Scientist: The target is a nucleotidyltransferase from Actinomycetes: MSTPPPTGLNPDGTIAREGSITHVPPAFAPLIQALRTHLPHTFGPRLHSAYLYGSIPRGTATPTVSDLDALALLRTPPTHEDHAQATTLMTELNAAFPAIDGGDILLEHTDQLLRPLTAQDGGFFVACLCTPLTGPDLATHLPGYRPTTLLARQTNGDLHRVLPRWHHALDRDRTDTDLTGLARRIGRRLVRTGFTLTMPTWGGWTSDLRLATDLFTHYHPEQADLMHLALRTATHPSPDPAPLHHLLNDLAPWLETTYTATHGRKTTP

The starting nanobody is: QLQLVESGGGLVQAGGSMRLSCAASRNIIDFDLGWHRQAPGKQRELVAKIVEGWPEYADSVKGRFTISRDNTKNTVYLQMNSLKVEDTAVYYCAARKEWVNFAHWGQGTQVTVSS

Colleague: All structures here, and all verdicts on whether a swap helps, hurts or preserves binding, are computed rather than measured.

Scientist: Numbering each chain sequentially, what does G53T in the binder's CDR2 do?

Colleague: Computed binding goes up sharply. Glycine only grazes the target's H168 and A169. Threonine hydrogen-bonds to H168 and the backbone of A169, and rests against A169 and R172. The binder's E52 also gains contact with target A169 and L182. A small polar side chain seems to anchor the loop to this helix. This mutant becomes the reference.

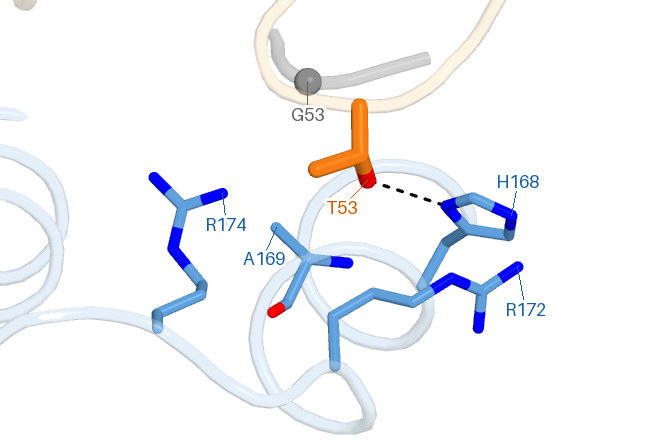
G53T near target H168, A169 and R172, with the old residue gray, the new one orange and target residues blue. The close-ups each come from a single predicted structure, whose polar contacts are dashed; the description keeps to bonds found in a majority of the models.

Scientist: And W54Y, next door?

Colleague: It ranks far lower. Tyrosine covers the same target residues as tryptophan: P164, R165 and H168. Elsewhere, binder D30 loses its salt bridge to target R184 and its backbone hydrogen bond to R185, and binder T53 loses its bond to the A169 backbone. The cost may therefore be indirect.

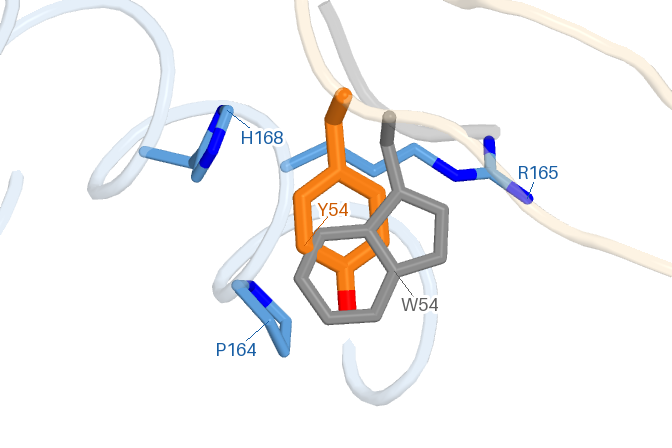
W54Y beside target P164, R165 and H168.

Scientist: What about W54N?

Colleague: Predicted affinity decreases greatly. The mutant has no reliable binding pose, so its contacts can't be read. Asparagine may be too small to replace the ring against the target helix in this reference.

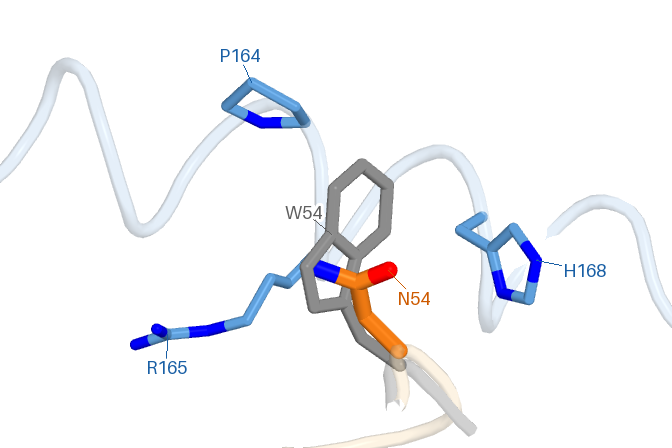
W54N overlaid on the reference pose, with target P164, R165 and H168.

Scientist: How does V51W, also in CDR2, fare?

Colleague: It is predicted to weaken binding substantially. Valine touches target R165, while tryptophan also reaches V162, W166 and R185. But the hydrogen bond from binder T53 to target H168 disappears, as does the one from binder D30's backbone to R185. The added bulk probably displaces its neighbours.

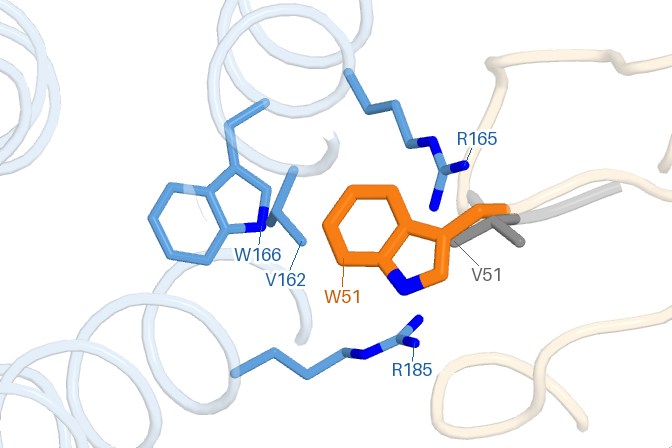
V51W among target V162, R165, W166 and R185.

Scientist: What happens with E52R?

Colleague: Computed binding drops steeply, and no dependable pose emerges. The glutamate forms a salt bridge with target R185 and lies against A169 and L182. Arginine would bring a long, positive side chain up to R185, so repulsion or crowding is plausible.

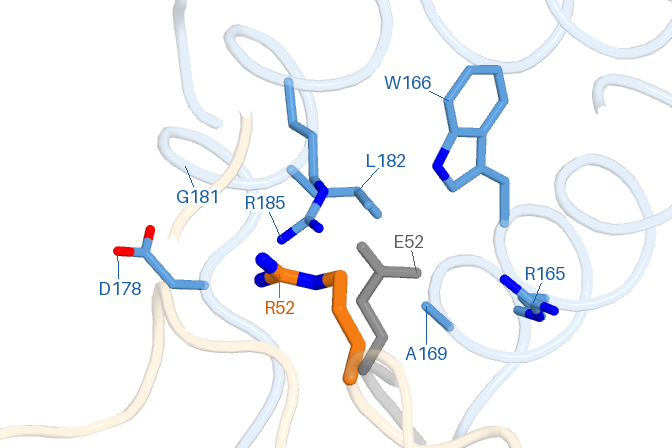
E52R with target R165, A169, L182 and R185.

Scientist: And E56Q, further along CDR2?

Colleague: This mutant ranks far below the reference. Glutamine lacks the charge for E56's salt bridge with target R165, but the pose is too uncertain to show whether that is the cause.

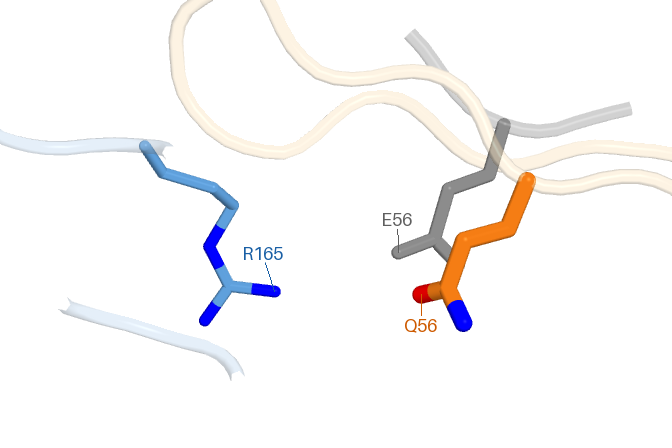
E56Q beside target R165.

Scientist: What does E52L do?

Colleague: Predicted affinity increases. Leucine gives up the salt bridge with target R185, yet still sits against A169, L182 and R185, and adds W166. The site appears to reward nonpolar packing more than a charge pair, perhaps because a glutamate must shed water to fit there. E52L joins G53T in the reference.

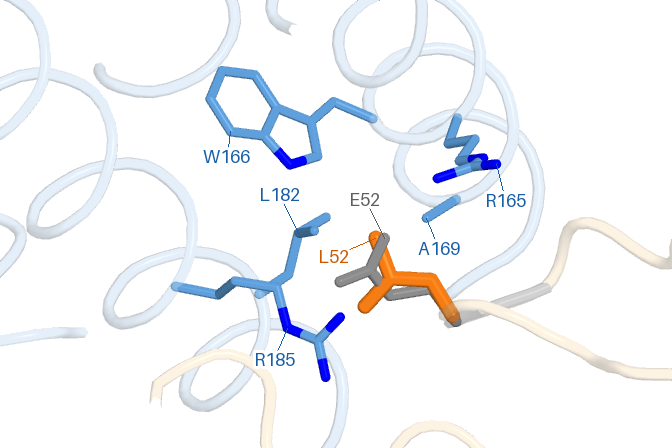
E52L among target W166, A169, L182 and R185.

Scientist: Over in CDR3, what about N101P?

Colleague: It is predicted to stabilize the complex. Asparagine hydrogen-bonds to target D121 and touches G122, whereas proline nestles against G122 and F125. Binder L52 loses contact with target W166, and binder W99 with R188. Proline's fit against an aromatic ring, and possibly a stiffer loop, may outweigh those losses. The reference now carries N101P too.

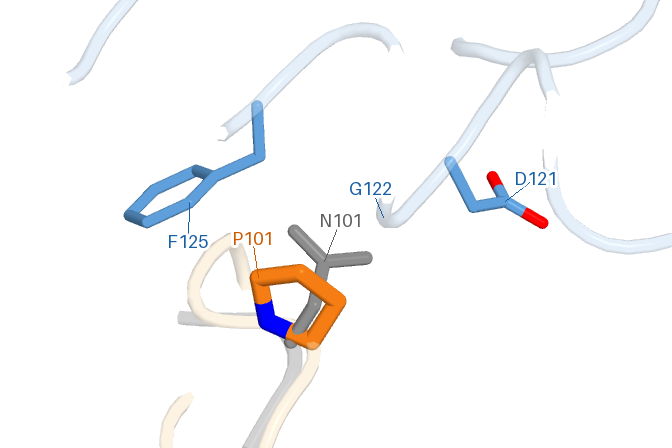
N101P with target D121, G122 and F125.

Scientist: And W99I in the same loop?

Colleague: Computed binding is essentially unchanged. Tryptophan leans on target R192, while isoleucine only brushes R192 and F125, which suggests that the ring contributes little. The reference keeps W99.

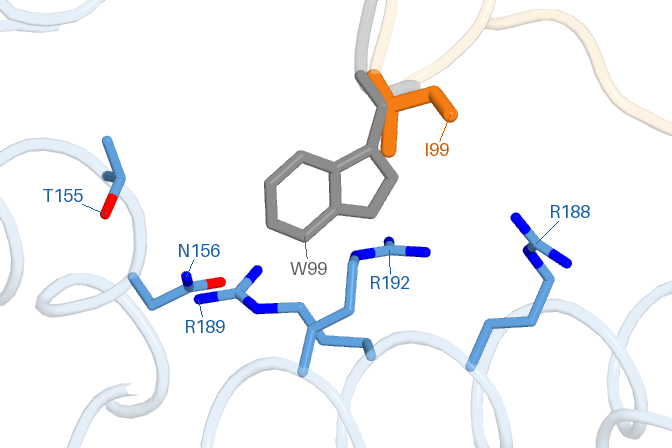
W99I near target R188, R189 and R192.

Scientist: Back in CDR2, how does V51I compare?

Colleague: It ranks about level, so valine stays. Both side chains touch target R165, and the backbone of binder G106 gains a hydrogen bond to target H80 without evident benefit. Isoleucine presumably fits where tryptophan is too bulky, though the references differ.

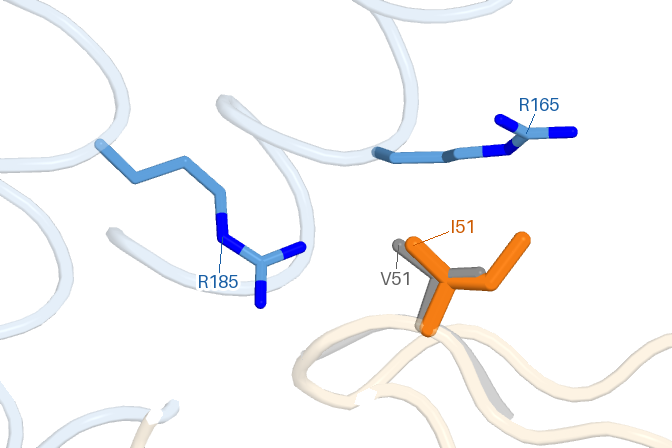
V51I with target R165 and R185.

Scientist: What does W54Y do now that the reference has L52 and P101?

Colleague: Predicted affinity holds roughly steady, and the swap isn't kept. Tyrosine again preserves the contacts with target P164, R165 and H168. Binder D30 again loses its bridge to R184, while binder F102 and W105 part from target L106 and H83, respectively. The contacts don't explain the milder outcome; this reference may simply absorb disturbances better.

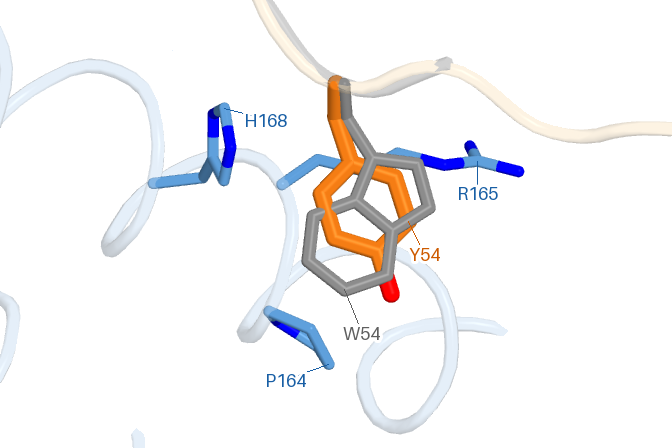
W54Y in the current reference, with target P164, R165 and H168.

Scientist: And E56W?

Colleague: There is no clear shift in computed binding. The salt bridge with target R165 is gone, and tryptophan finds no lasting contact. The bridge thus looks dispensable here, so the E56Q penalty may belong to the earlier reference. E56 stays.

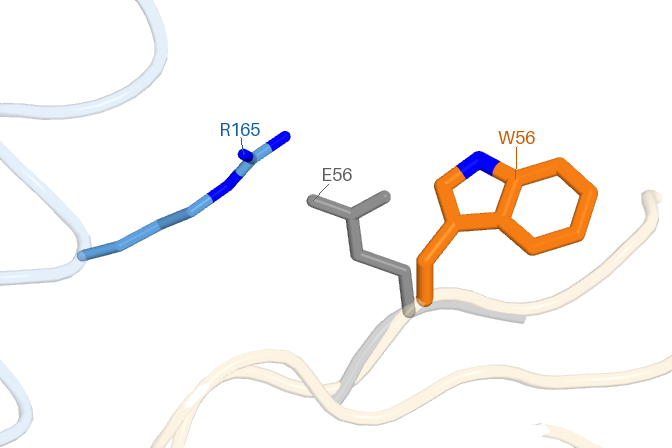
E56W beside target R165.

Scientist: What about W99G in CDR3?

Colleague: It ranks alongside the reference, which stands. Glycine loses the contact with target R192 and only skims F125, and binder E98 loses its salt bridge to target R189. Neither lost interaction seems essential.

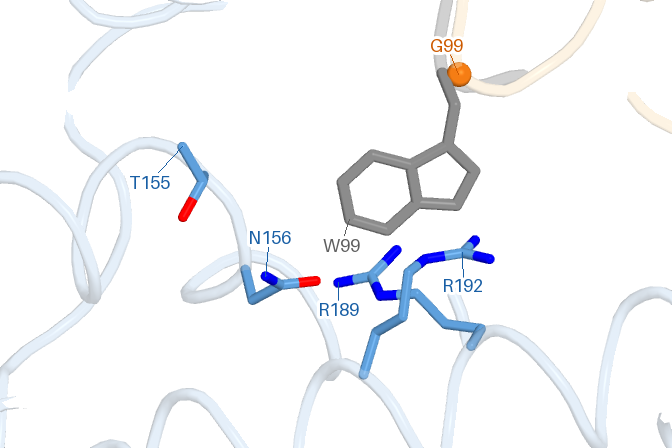
W99G near target T155, N156, R189 and R192.

Scientist: How does F31H in CDR1 fare?

Colleague: Predicted affinity stays about the same. Either ring makes only glancing contact with target R185, which probably explains the indifference. Binder L52 regains contact with target W166, but the swap isn't carried forward.

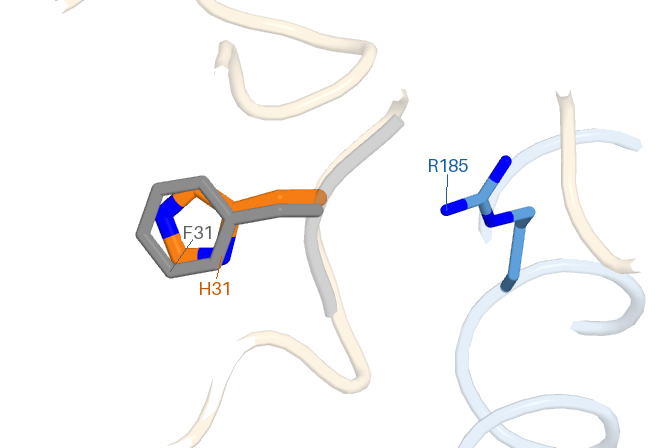
F31H beside target R185.

Scientist: And W54Q in CDR2?

Colleague: It is predicted to leave binding much as it is. Glutamine keeps contact with target R165 and H168 but not P164, and binder L52 picks up R165. This reference retains W54, though it evidently needs no aromatic ring there. Since W54N is scored against an earlier reference, we can't credit glutamine's extra length for the difference.

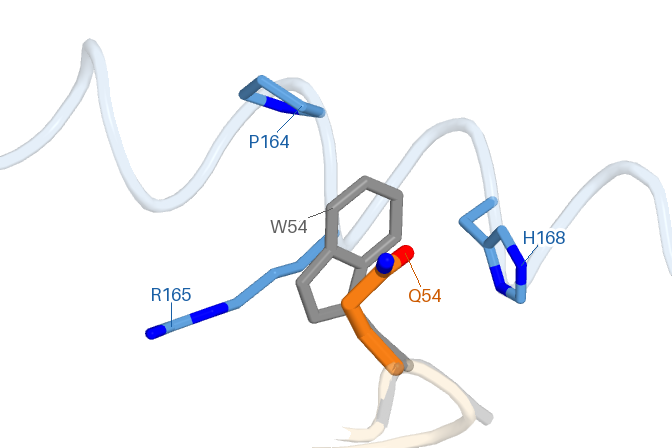
W54Q with target P164, R165 and H168.

Scientist: What does T53S do?

Colleague: The two rank about equally, and threonine stays. Serine keeps the hydrogen bonds to target H168, while losing the bond to A169's backbone and the packing against A169 and R172. Bonding to H168 may therefore be the main advantage over glycine.

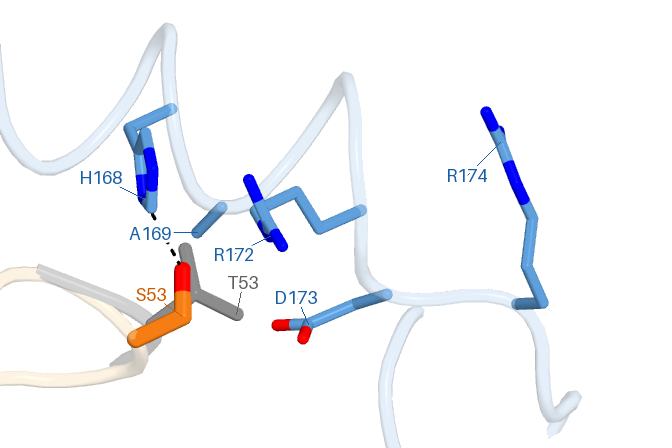
T53S near target H168, A169 and R172.

Scientist: And W99P in CDR3?

Colleague: Computed binding hardly moves, so the reference is unchanged. Proline gives up target R192 and has no persistent partner. Binder E98 stops leaning on target R185, while binder L52 and V100 gain target W166 and F125, respectively. As with isoleucine and glycine, position 99 looks permissive.

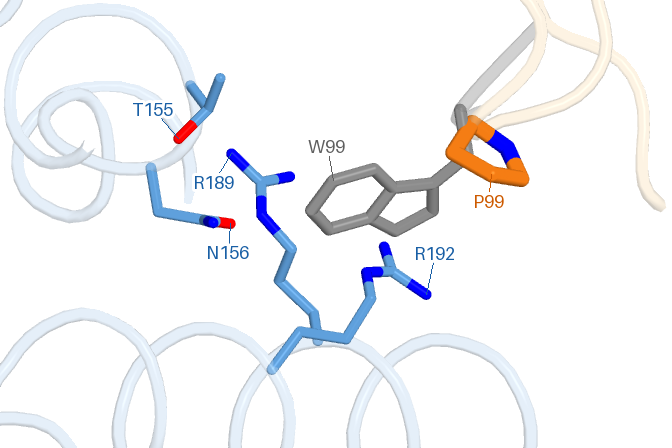
W99P near target T155, N156, R189 and R192.

Scientist: Which design comes out best overall?

Colleague: The one with G53T, E52L and N101P, which ranks far higher than the start and has a confidently predicted interface: QLQLVESGGGLVQAGGSMRLSCAASRNIIDFDLGWHRQAPGKQRELVAKIVLTWPEYADSVKGRFTISRDNTKNTVYLQMNSLKVEDTAVYYCAARKEWVPFAHWGQGTQVTVSS

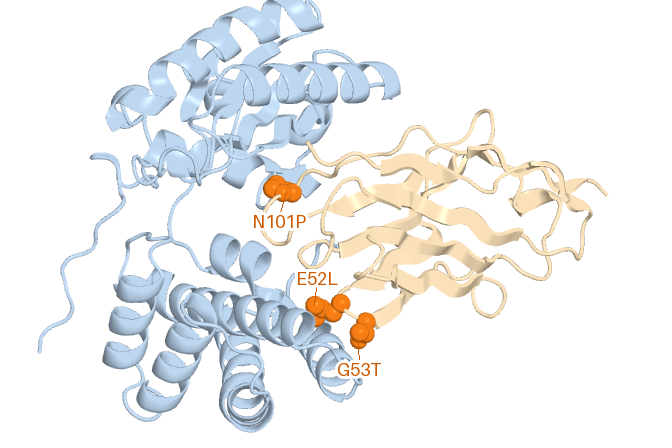
The final complex, with the target pale blue, the binder pale orange and the side chains from E52L, G53T and N101P as orange spheres.

Scientist: So what does this target want from a binder?

Colleague: The predictions favor a small hydroxyl side chain at binder position 53 to bond with target H168, leucine at 52 against A169, L182 and R185, and proline at 101 against G122 and F125.

Around them, the binder's acidic D30, D32 and E98 pair with the target's arginine patch of R184, R185 and R189. Binder F102 sits among target L71, L106, L113 and F125, and binder Q1, R26 and H104 engage the strand at target D104. None of these is swapped, so their importance is inferred from the model alone.

The predictions argue against arginine at 52 and a bulky ring at 51, where valine or isoleucine fits. Positions 31 and 99 tolerate the swaps tried. Positions 54 and 56 do so only in the reference with L52 and P101, so tryptophan and glutamate remain the safer choices there.